# Tuning a nanobody against a Xanthomonadales DUF4902 protein

The target is a DUF4902 domain-containing protein from Xanthomonadales.

Target sequence: MLKTLTSWWKNRQQARREALMFERQVVVSFDDTSVSATFPSGEVQSIAWTDVDCVAIETNDSGPWDADVWWLLEGAATRVAYPQGATGDSEMLDQFSDRFPRFNDAAVIEAVGCTSNARFVCWQRGGEA

Starting nanobody, numbered sequentially rather than by an antibody scheme: EVQLVESGGGLVQAGGFLRLSCELRGSRVHLYWVAWFRQAPGKEREFVAGMGGTTEYAEFVKGRFTISRDNAKSTVYLQMSSLKPEDTAIYFCARGPLRRRGTPPEDYDYWGRGTQVTVSS

Computed backbone of the complex, before any changes:
Amino acid sequence: MLKTLTSWWKNRQQARREALMFERQVVVSFDDTSVSATFPSGEVQSIAWTDVDCVAIETNDSGPWDADVWWLLEGAATRVAYPQGATGDSEMLDQFSDRFPRFNDAAVIEAVGCTSNARFVCWQRGGEA
Amino acid sequence: EVQLVESGGGLVQAGGFLRLSCELRGSRVHLYWVAWFRQAPGKEREFVAGMGGTTEYAEFVKGRFTISRDNAKSTVYLQMSSLKPEDTAIYFCARGPLRRRGTPPEDYDYWGRGTQVTVSS
């Protein structure tokens, strides 16, 4: 019993470490024109700032200990998605606050406290002030 | 640009108290996890307390320190009481993602320059 519980705990800690390592290897960056996310696989997602129609957070309960938190910049034809904890994610949040009028801080706070599957819209083009 | 500015350190006798301040310039403090670390000579930087959606304390704090914030001033505070000589260190504030997962110091994106706390016996 104790050895089984100890093995289970070690396996969960390893899964958490692997998840955190993946998140940090995702690199999100921006320039004056666009946002890009580069994944460890080599995949690149990109969207022009002017093409972003919605900024949202999606949470899911598949993470090792906490719900996974994903940022989404969504346009009509393309989107960029990156996990919280990606390299550059905090600088992206600074950019959202500066670039999007009436960016919804309360939605961000609610999302990071969520432990279930959910979607939180933080900004939407044409949204009410 | 984002800048973290600590203040409030100094020399105090054991059993005394201090309040440290960390002003986040160029940032809205309530959107981030902000933590205090400390570093004594010859030791590694260690977590003290952090605040975001939740509040966390290192075990050695044992209720002696309280972290708080004032969103209007974009400032995080560390109220330290029952200070011991072992608390002597440079205290740093740091900013990271709002959902902090107990990751090491390298996961914070901005650091202050630190404020010295010296506790005499």
């Amino acid at each position: 019993m104790l050895k089984t519980l100890t093995s289970w705990w070690k396996n969960r800690q390893q899964a958490r470490r692997e998840a955190l390592m993946f998140e940090r290897q995702v690199v999100v960056s921006f320039d004056d024109t666009s946002v890009s996310a580069t994944f460890p696989s080599g995949e690149v997602q990109s969207i022009a700032w002017t093409d972003v129609d919605c900024v949202a957070i999606e949470t899911n309960d598949s993470g090792p200990w906490d719900a996974d938190v994903w940022w989404l910049l969504e346009g009509a034809a393309t989107r960029v998605a990156y996990p919280q904890g990606a390299t550059g994610d905090s600088e992206m949040l600074d950019q959202f606050s500066d670039r999007f009028p009436r960016f919804n801080d309360a939605a961000v706070i609610e999302a990071v406290g969520c432990t279930s599957n959910a979607r939180f819209v933080c900004w939407q083009r044409g949204g009410e002030a | 640009e984002v800048q973290l500015v600590e203040s409030g350190g100094g020399l105090v006798q054991a059993g005394g108290f201090l309040r440290l301040s960390c002003e986040l310039r160029g940032s809205r403090v309530h959107l981030y996890w902000v933590a205090w670390f400390r570093q004594a000579p010859g030791k590694e930087r260690e977590f003290v307390a952090g605040m975001g959606g939740t509040t966390e304390y290192a075990e050695f704090v044992k209720g002696r320190f309280t972290i708080s914030r004032d969103n209007a001033k974009s400032t995080v505070y560390l109220q330290m009481s029952s200070l011991k000589p072992e608390d002597t260190a440079i205290y740093f504030c740091a900013r990271g993602p709002l959902r902090r997962r107990g990751t090491p110091p390298e996961d914070y994106d901005y650091w202050g320059r630190g404020t010295q706390v010296t506790v005499s016996s």

Nothing here is measured: every structure and outcome is a computed prediction.

## 1. R99L and P104S

Do R99L and P104S, both in the binder's CDR3 loop, weaken the interaction with the target? No, the predicted interaction is essentially unaffected, and the starting design remains the parent sequence.

R99 only grazes target Q84 and V112, whereas leucine rests against both and V69. S104 gives up proline's faint contact with target R24. The binder shifts and its D107 loses a salt bridge to R24, which may offset the added nonpolar packing.

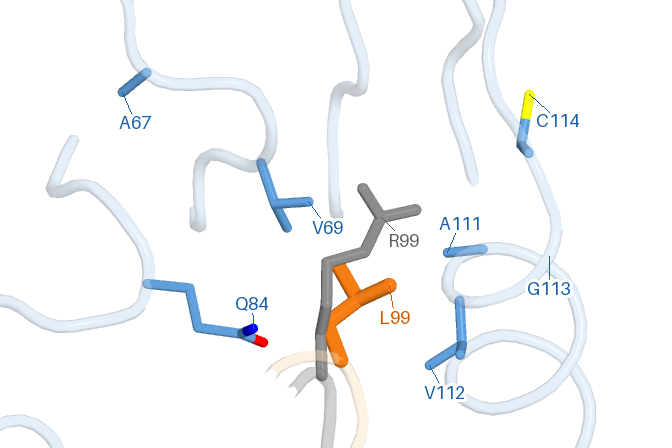
R99L near target V69, Q84 and V112, with the old side chain gray, the new one orange and target residues blue. In every panel, a dashed line is a polar contact in that particular model; the text goes by what most predictions agree on, which may be fewer bonds.

## 2. R95Q and G96K

What do the CDR3 mutations R95Q and G96K mean for target engagement? Probably no change, according to the prediction, so neither is kept.

Neutral glutamine drops R95's salt bridge to target D94, and K96 finds no lasting partner. Binder Y32 also loses its hydrogen bonds to D94. In the shifted pose, however, binder R25 pairs with that aspartate, perhaps standing in for R95.

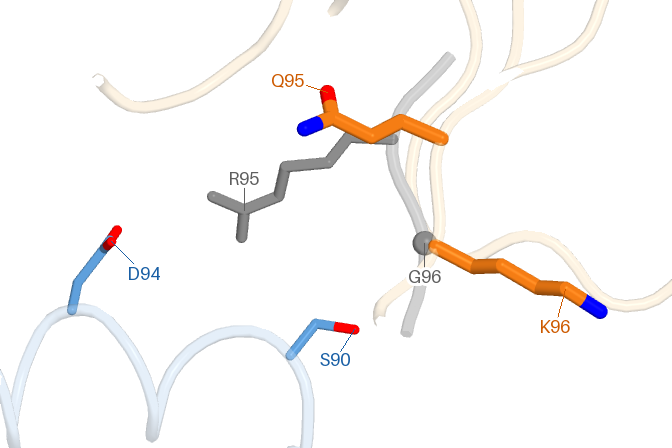
R95Q and G96K beside target S90 and D94.

## 3. R28Y and D107E

Does the variant with R28Y in CDR1 and D107E in CDR3 bind less well than the parent sequence? Yes, it is predicted to bind far less well.

In the parent sequence, R28 hydrogen-bonds to target S97 and forms a salt bridge with target D105, while D107 pairs with target R24. Glutamate preserves a charge and tyrosine removes one, making R28Y the likelier cause. The variant cannot be placed reliably, so its contacts are unknown.

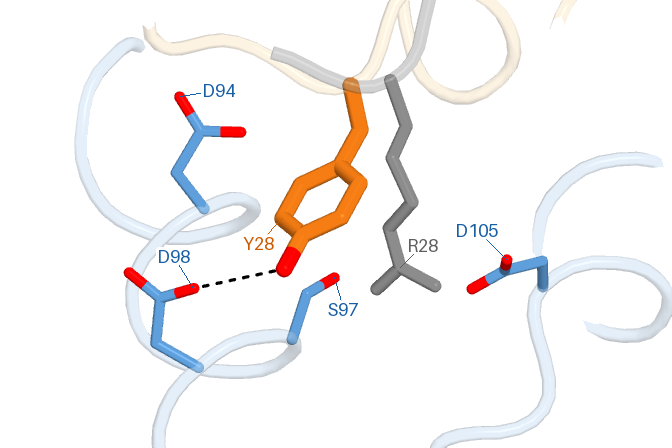
R28Y with target D94, S97, D98 and D105.

## 4. R28Y and Y110F

Does R28Y reduce affinity when paired with Y110F in CDR3? Yes, predicted affinity seems to decrease, again without a trustworthy pose.

Y110 only brushes target E91, so its hydroxyl looks like a small loss. Two poorer variants now share R28Y, suggesting that the acidic surface around target D105 favors arginine, although neither isolates the mutation.

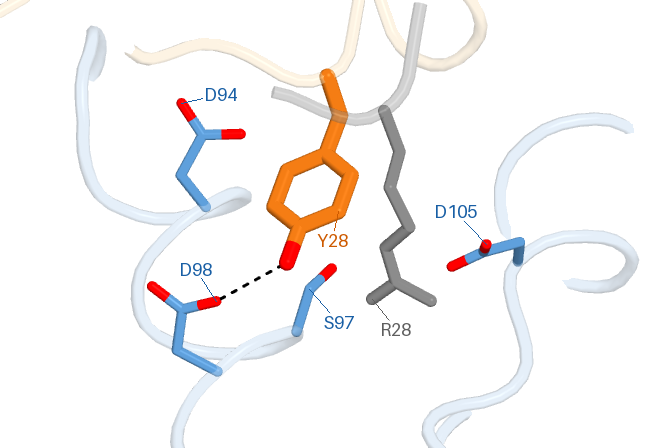
R28Y shown against target S97 and the aspartates D94, D98 and D105.

## 5. P97G and P104S

Is the variant with P97G and P104S in CDR3 a poorer binder than the parent sequence? Yes, it is modelled as a poorer binder, and its position on the target is uncertain.

Binder P97 lies against target Q84. Glycine removes that ring and frees the backbone, and replacing two prolines may leave the loop too flexible. P104S is tolerated in the first variant, so suspicion leans toward P97G.

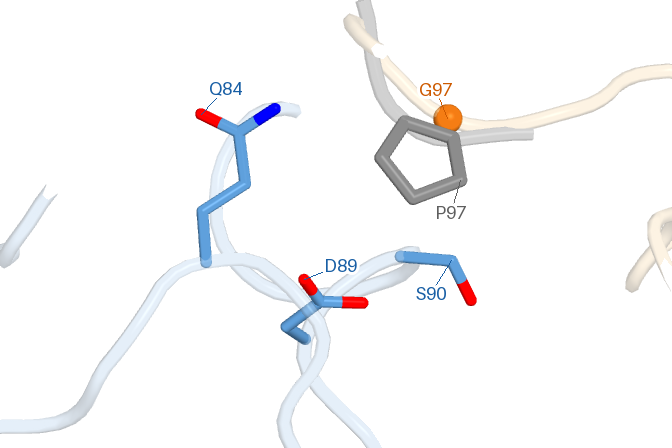
P97G near target Q84, D89 and S90.

## 6. R100Y and D107E

Do R100Y and D107E in CDR3 weaken the interaction? No, the predicted interaction tightens, and this variant becomes the parent sequence.

Neither residue at position 100 holds a steady contact, and E107 retains the salt bridge to target R24. The binder shifts, gaining hydrogen bonds from its S27 to target D94 and from its R95 to the backbone of target S90. The direct contacts of the mutated residues do not explain the gain.

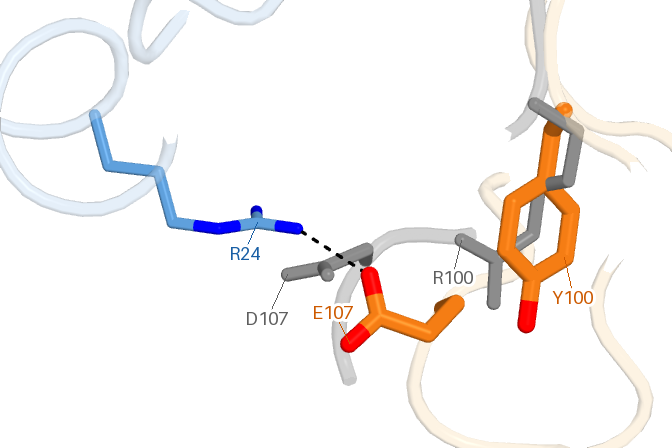
D107E and R100Y with target R24.

## 7. R99V and D109Q

How do R99V and D109Q in CDR3 affect target engagement? The prediction is much weaker engagement.

In the new parent sequence, R99 hydrogen-bonds to the backbone of target A67 and lies against V69 and V112. Valine keeps only V112. Q109 adds a hydrogen bond to target S90, but the pose moves, separating binder S27 from target D94 and binder L98 from target I109. Valine's short reach may contribute.

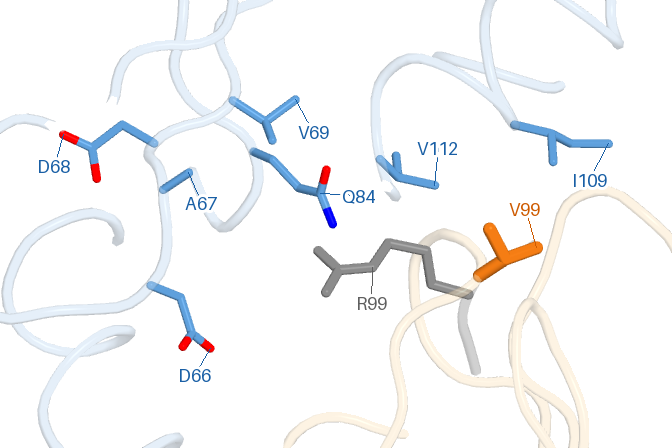
R99V among target A67, V69, Q84, I109 and V112.

## 8. Y32F and R99L

Does the variant with Y32F in CDR1 and R99L in CDR3 bind less well than the parent sequence? Yes, it is expected to bind less well.

Phenylalanine touches target S90 and L93 but loses tyrosine's hydrogen bonds to D94. Leucine holds target V112 while giving up A67 and V69. Either mutation could be responsible. R99L is tolerated earlier, but the arginine now has more contacts to lose.

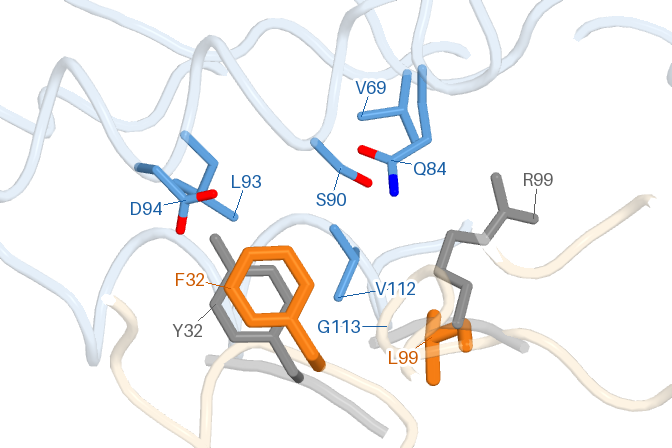
R99L and Y32F with target V69, S90, L93, D94 and V112.

## 9. E107A and Y110F

Do E107A and Y110F in CDR3 reduce affinity? Yes, computed affinity seems to decrease.

Alanine cannot form E107's salt bridge to target R24 and only skims R16, L20 and R24. F110 settles against target S90, which tyrosine hardly reaches. Losing a negative charge beside this arginine-rich helix is a plausible cost, though it cannot be separated from losing the hydroxyl.

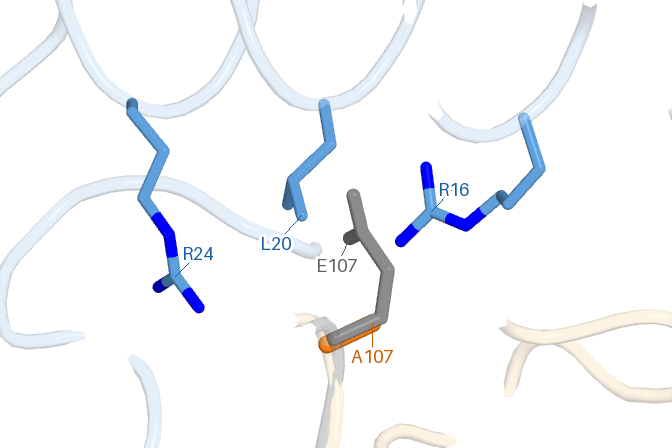
E107A near target R16, L20 and R24, with the old binder laid onto the new pose.

## 10. R99Y and D109N

Is the variant with R99Y and D109N in CDR3 a poorer binder? No, it is predicted to be a better one, and both mutations enter the parent sequence.

Y99 trades arginine's contacts with target A67, V69 and V112 for packing against Q84, while N109 stays on target S90. The pose shifts, bringing binder E56 onto target W9 and binder P104 onto target R16. A broad ring may suit the surface near Q84, but removing the charge at binder position 109 could also help.

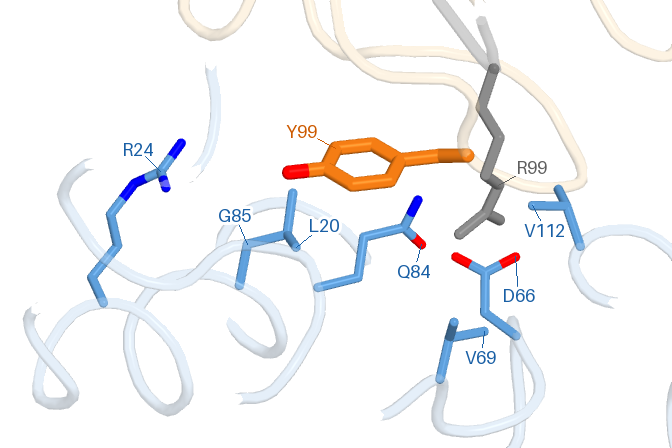
R99Y among target L20, V69, Q84, G85 and V112.

## 11. E56M and R95N

Do E56M in CDR2 and R95N in CDR3 weaken the interaction? Yes, they greatly weaken the predicted interaction, leaving no dependable pose.

In the parent sequence, E56 touches target W9, and R95 forms a salt bridge with target D94 and a hydrogen bond to the S90 backbone. Short, neutral asparagine is unlikely to replace both. Yet R95Q is tolerated in the second variant, so the cost may depend on context or come from E56M.

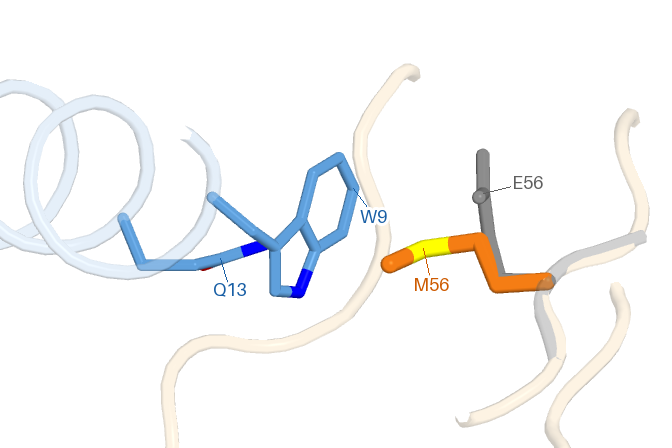
E56M near target W9 and Q13, with the variant laid onto the earlier design's pose.

## 12. G102Y and E107H

What is the consequence of G102Y and E107H in CDR3 for engagement? Probably no change in modelled engagement, so the parent sequence stands.

Y102 finds no stable partner, and H107 loses glutamate's packing against target L20 and salt bridge to R24. New hydrogen bonds, including binder Y99 to the backbone of target G85, may compensate. That salt bridge therefore appears dispensable in some settings.

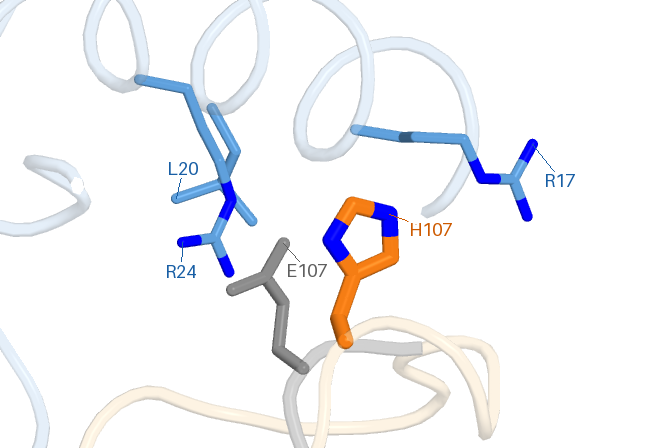
E107H beside target R17, L20 and R24.

## 13. L98H and Y100W

Does the variant with L98H and Y100W in CDR3 bind less well than the parent sequence? Yes, far less well in the prediction, which yields no reliable complex.

L98 sits on a hydrophobic patch formed by target I109 and V112, where polar histidine is probably a poor match. Y100 lies against target G113, and the larger tryptophan might not fit. Either could account for the drop.

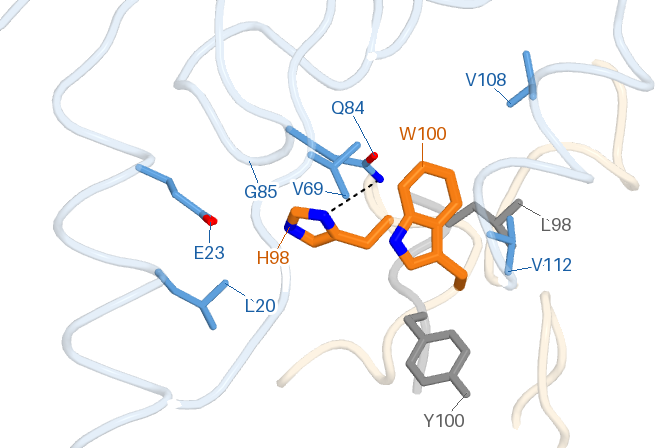
Y100W and L98H with target L20, Q84, V108 and V112.

## 14. Y99L and R101A

Do Y99L and R101A in CDR3 reduce affinity? Yes, modelled affinity seems to decrease.

Position 99 leaves target Q84 for I109 and V112 as the binder moves. Alanine removes R101's packing against target R12, but also a close pairing of positive charges. Since that relief should help, losing the tyrosine is the more plausible cause.

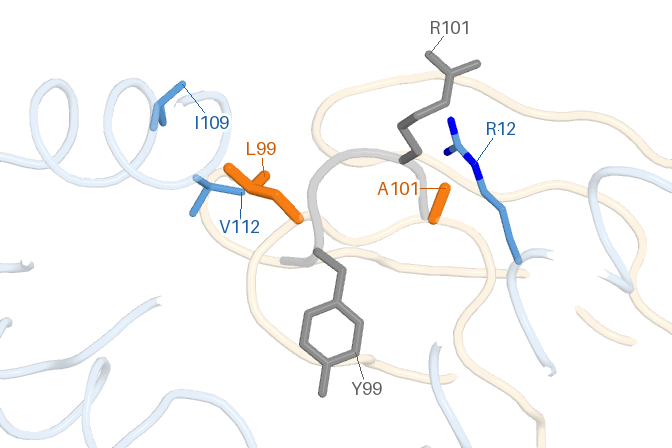
Y99L and R101A with target R12, I109 and V112, the old binder laid onto the new pose.

## 15. Y32F and G102T

Is the variant with Y32F in CDR1 and G102T in CDR3 a poorer binder? No, it is computed to be a better binder and becomes the parent sequence.

F32 again gives up the hydrogen bonds to target D94 and rests on S90 and L93, so those bonds seem optional. T102 has no steady contact, while binder Y110 gains packing against target E91. The contacts offer little explanation, though threonine might help by restraining the loop.

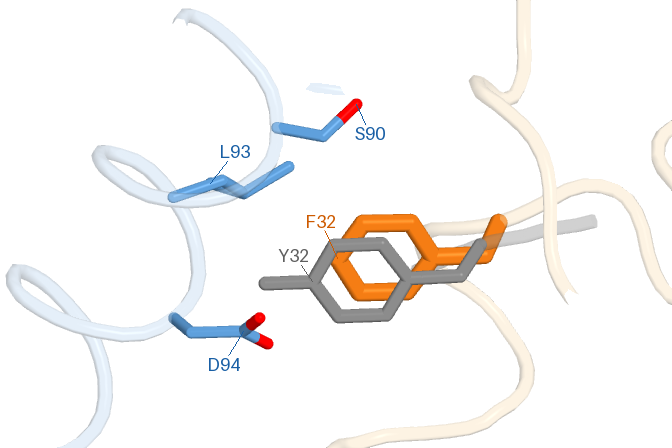
Y32F beside target S90, L93 and D94.

## 16. R101G and P104Y

Do R101G and P104Y in CDR3 weaken the interaction? No, the modelled interaction tightens, and both are carried forward.

Glycine removes the positive charge beside target R12. Where P104 touches target Q13, tyrosine hydrogen-bonds to Q14 and lies along R17. Binder F47 also meets target W9, and binder Y100 meets target R17. Less repulsion and more aromatic packing probably both suit this basic helix.

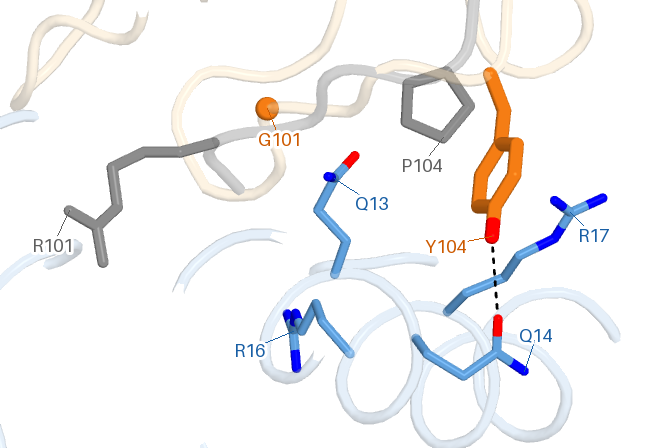
P104Y and R101G with target Q13, Q14, R16 and R17.

## 17. Y99L and T102G

What happens to engagement with Y99L and T102G in CDR3? It is predicted to become much weaker.

By now Y99 nestles among target L20, Q84, G85 and D89, hydrogen-bonding to D89 and the G85 backbone. Leucine's side chain can make neither bond and moves to target I109 and V112. Glycine also removes the hydrogen bond that T102 now makes to target Q13. Both losses plausibly contribute.

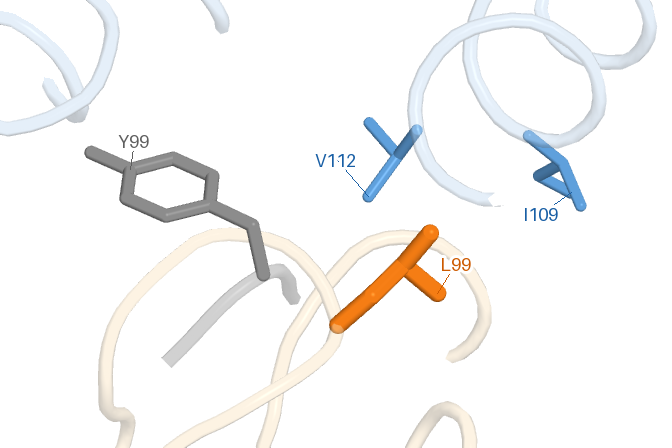
Y99L near target I109 and V112, with the old binder laid onto the new pose.

## 18. H30I and T103R

Does the variant with H30I in CDR1 and T103R in CDR3 bind less well than the parent sequence? No, it is predicted to bind about as well, and is not kept.

Isoleucine loses histidine's hydrogen bond to target D105 but touches both D105 and I109. R103 abandons threonine's contacts with target W9 and Q13, and binder W33 and F47 also leave W9. Added packing in CDR1 may balance these losses.

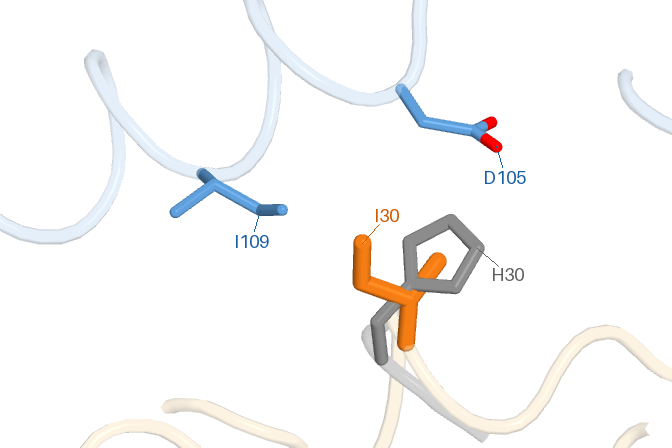
H30I beside target D105 and I109.

## What the predictions favor

The best design is variant 16, predicted to bind far better than the start. It carries Y32F, R99Y, R100Y, R101G, G102T, P104Y, D107E and D109N.

Final sequence: EVQLVESGGGLVQAGGFLRLSCELRGSRVHLFWVAWFRQAPGKEREFVAGMGGTTEYAEFVKGRFTISRDNAKSTVYLQMSSLKPEDTAIYFCARGPLYYGTTYPEEYNYWGRGTQVTVSS

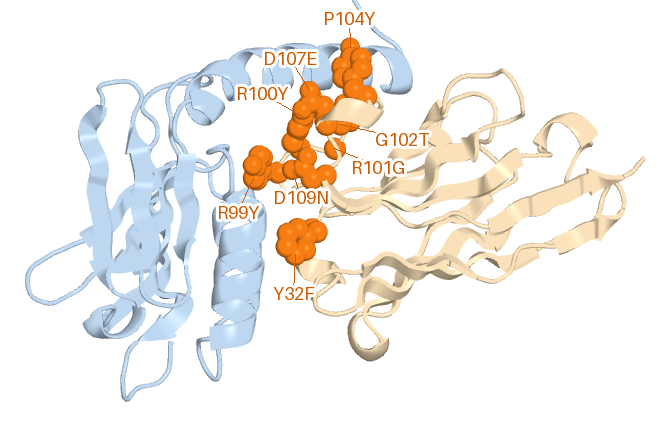
The final complex, with the target pale blue, the binder pale orange and side chains that differ from the start as orange spheres.

The predictions favor matching charges: binder R28 and R95 face target D105 and D94, while binder E106 and E107 face the helix bearing target R17 and R24. They also favor nonpolar side chains at binder positions 31, 32 and 98, covering target L93, V108, I109 and V112.

In CDR3, tyrosine is the preferred residue tried at 99, where it both packs and hydrogen-bonds around target G85 and D89. Tyrosines at 100 and 104 lie against target R17, and threonines at 102 and 103 engage target Q13. Binder W33, F47 and E56 gather around target W9.

The poorer variants argue against tyrosine at binder position 28, glycine at 97, histidine at 98 and an aliphatic replacement for Y99. A positive charge at 101, near target R12, also looks best avoided. Because every variant changes two residues, each single-position preference remains an inference.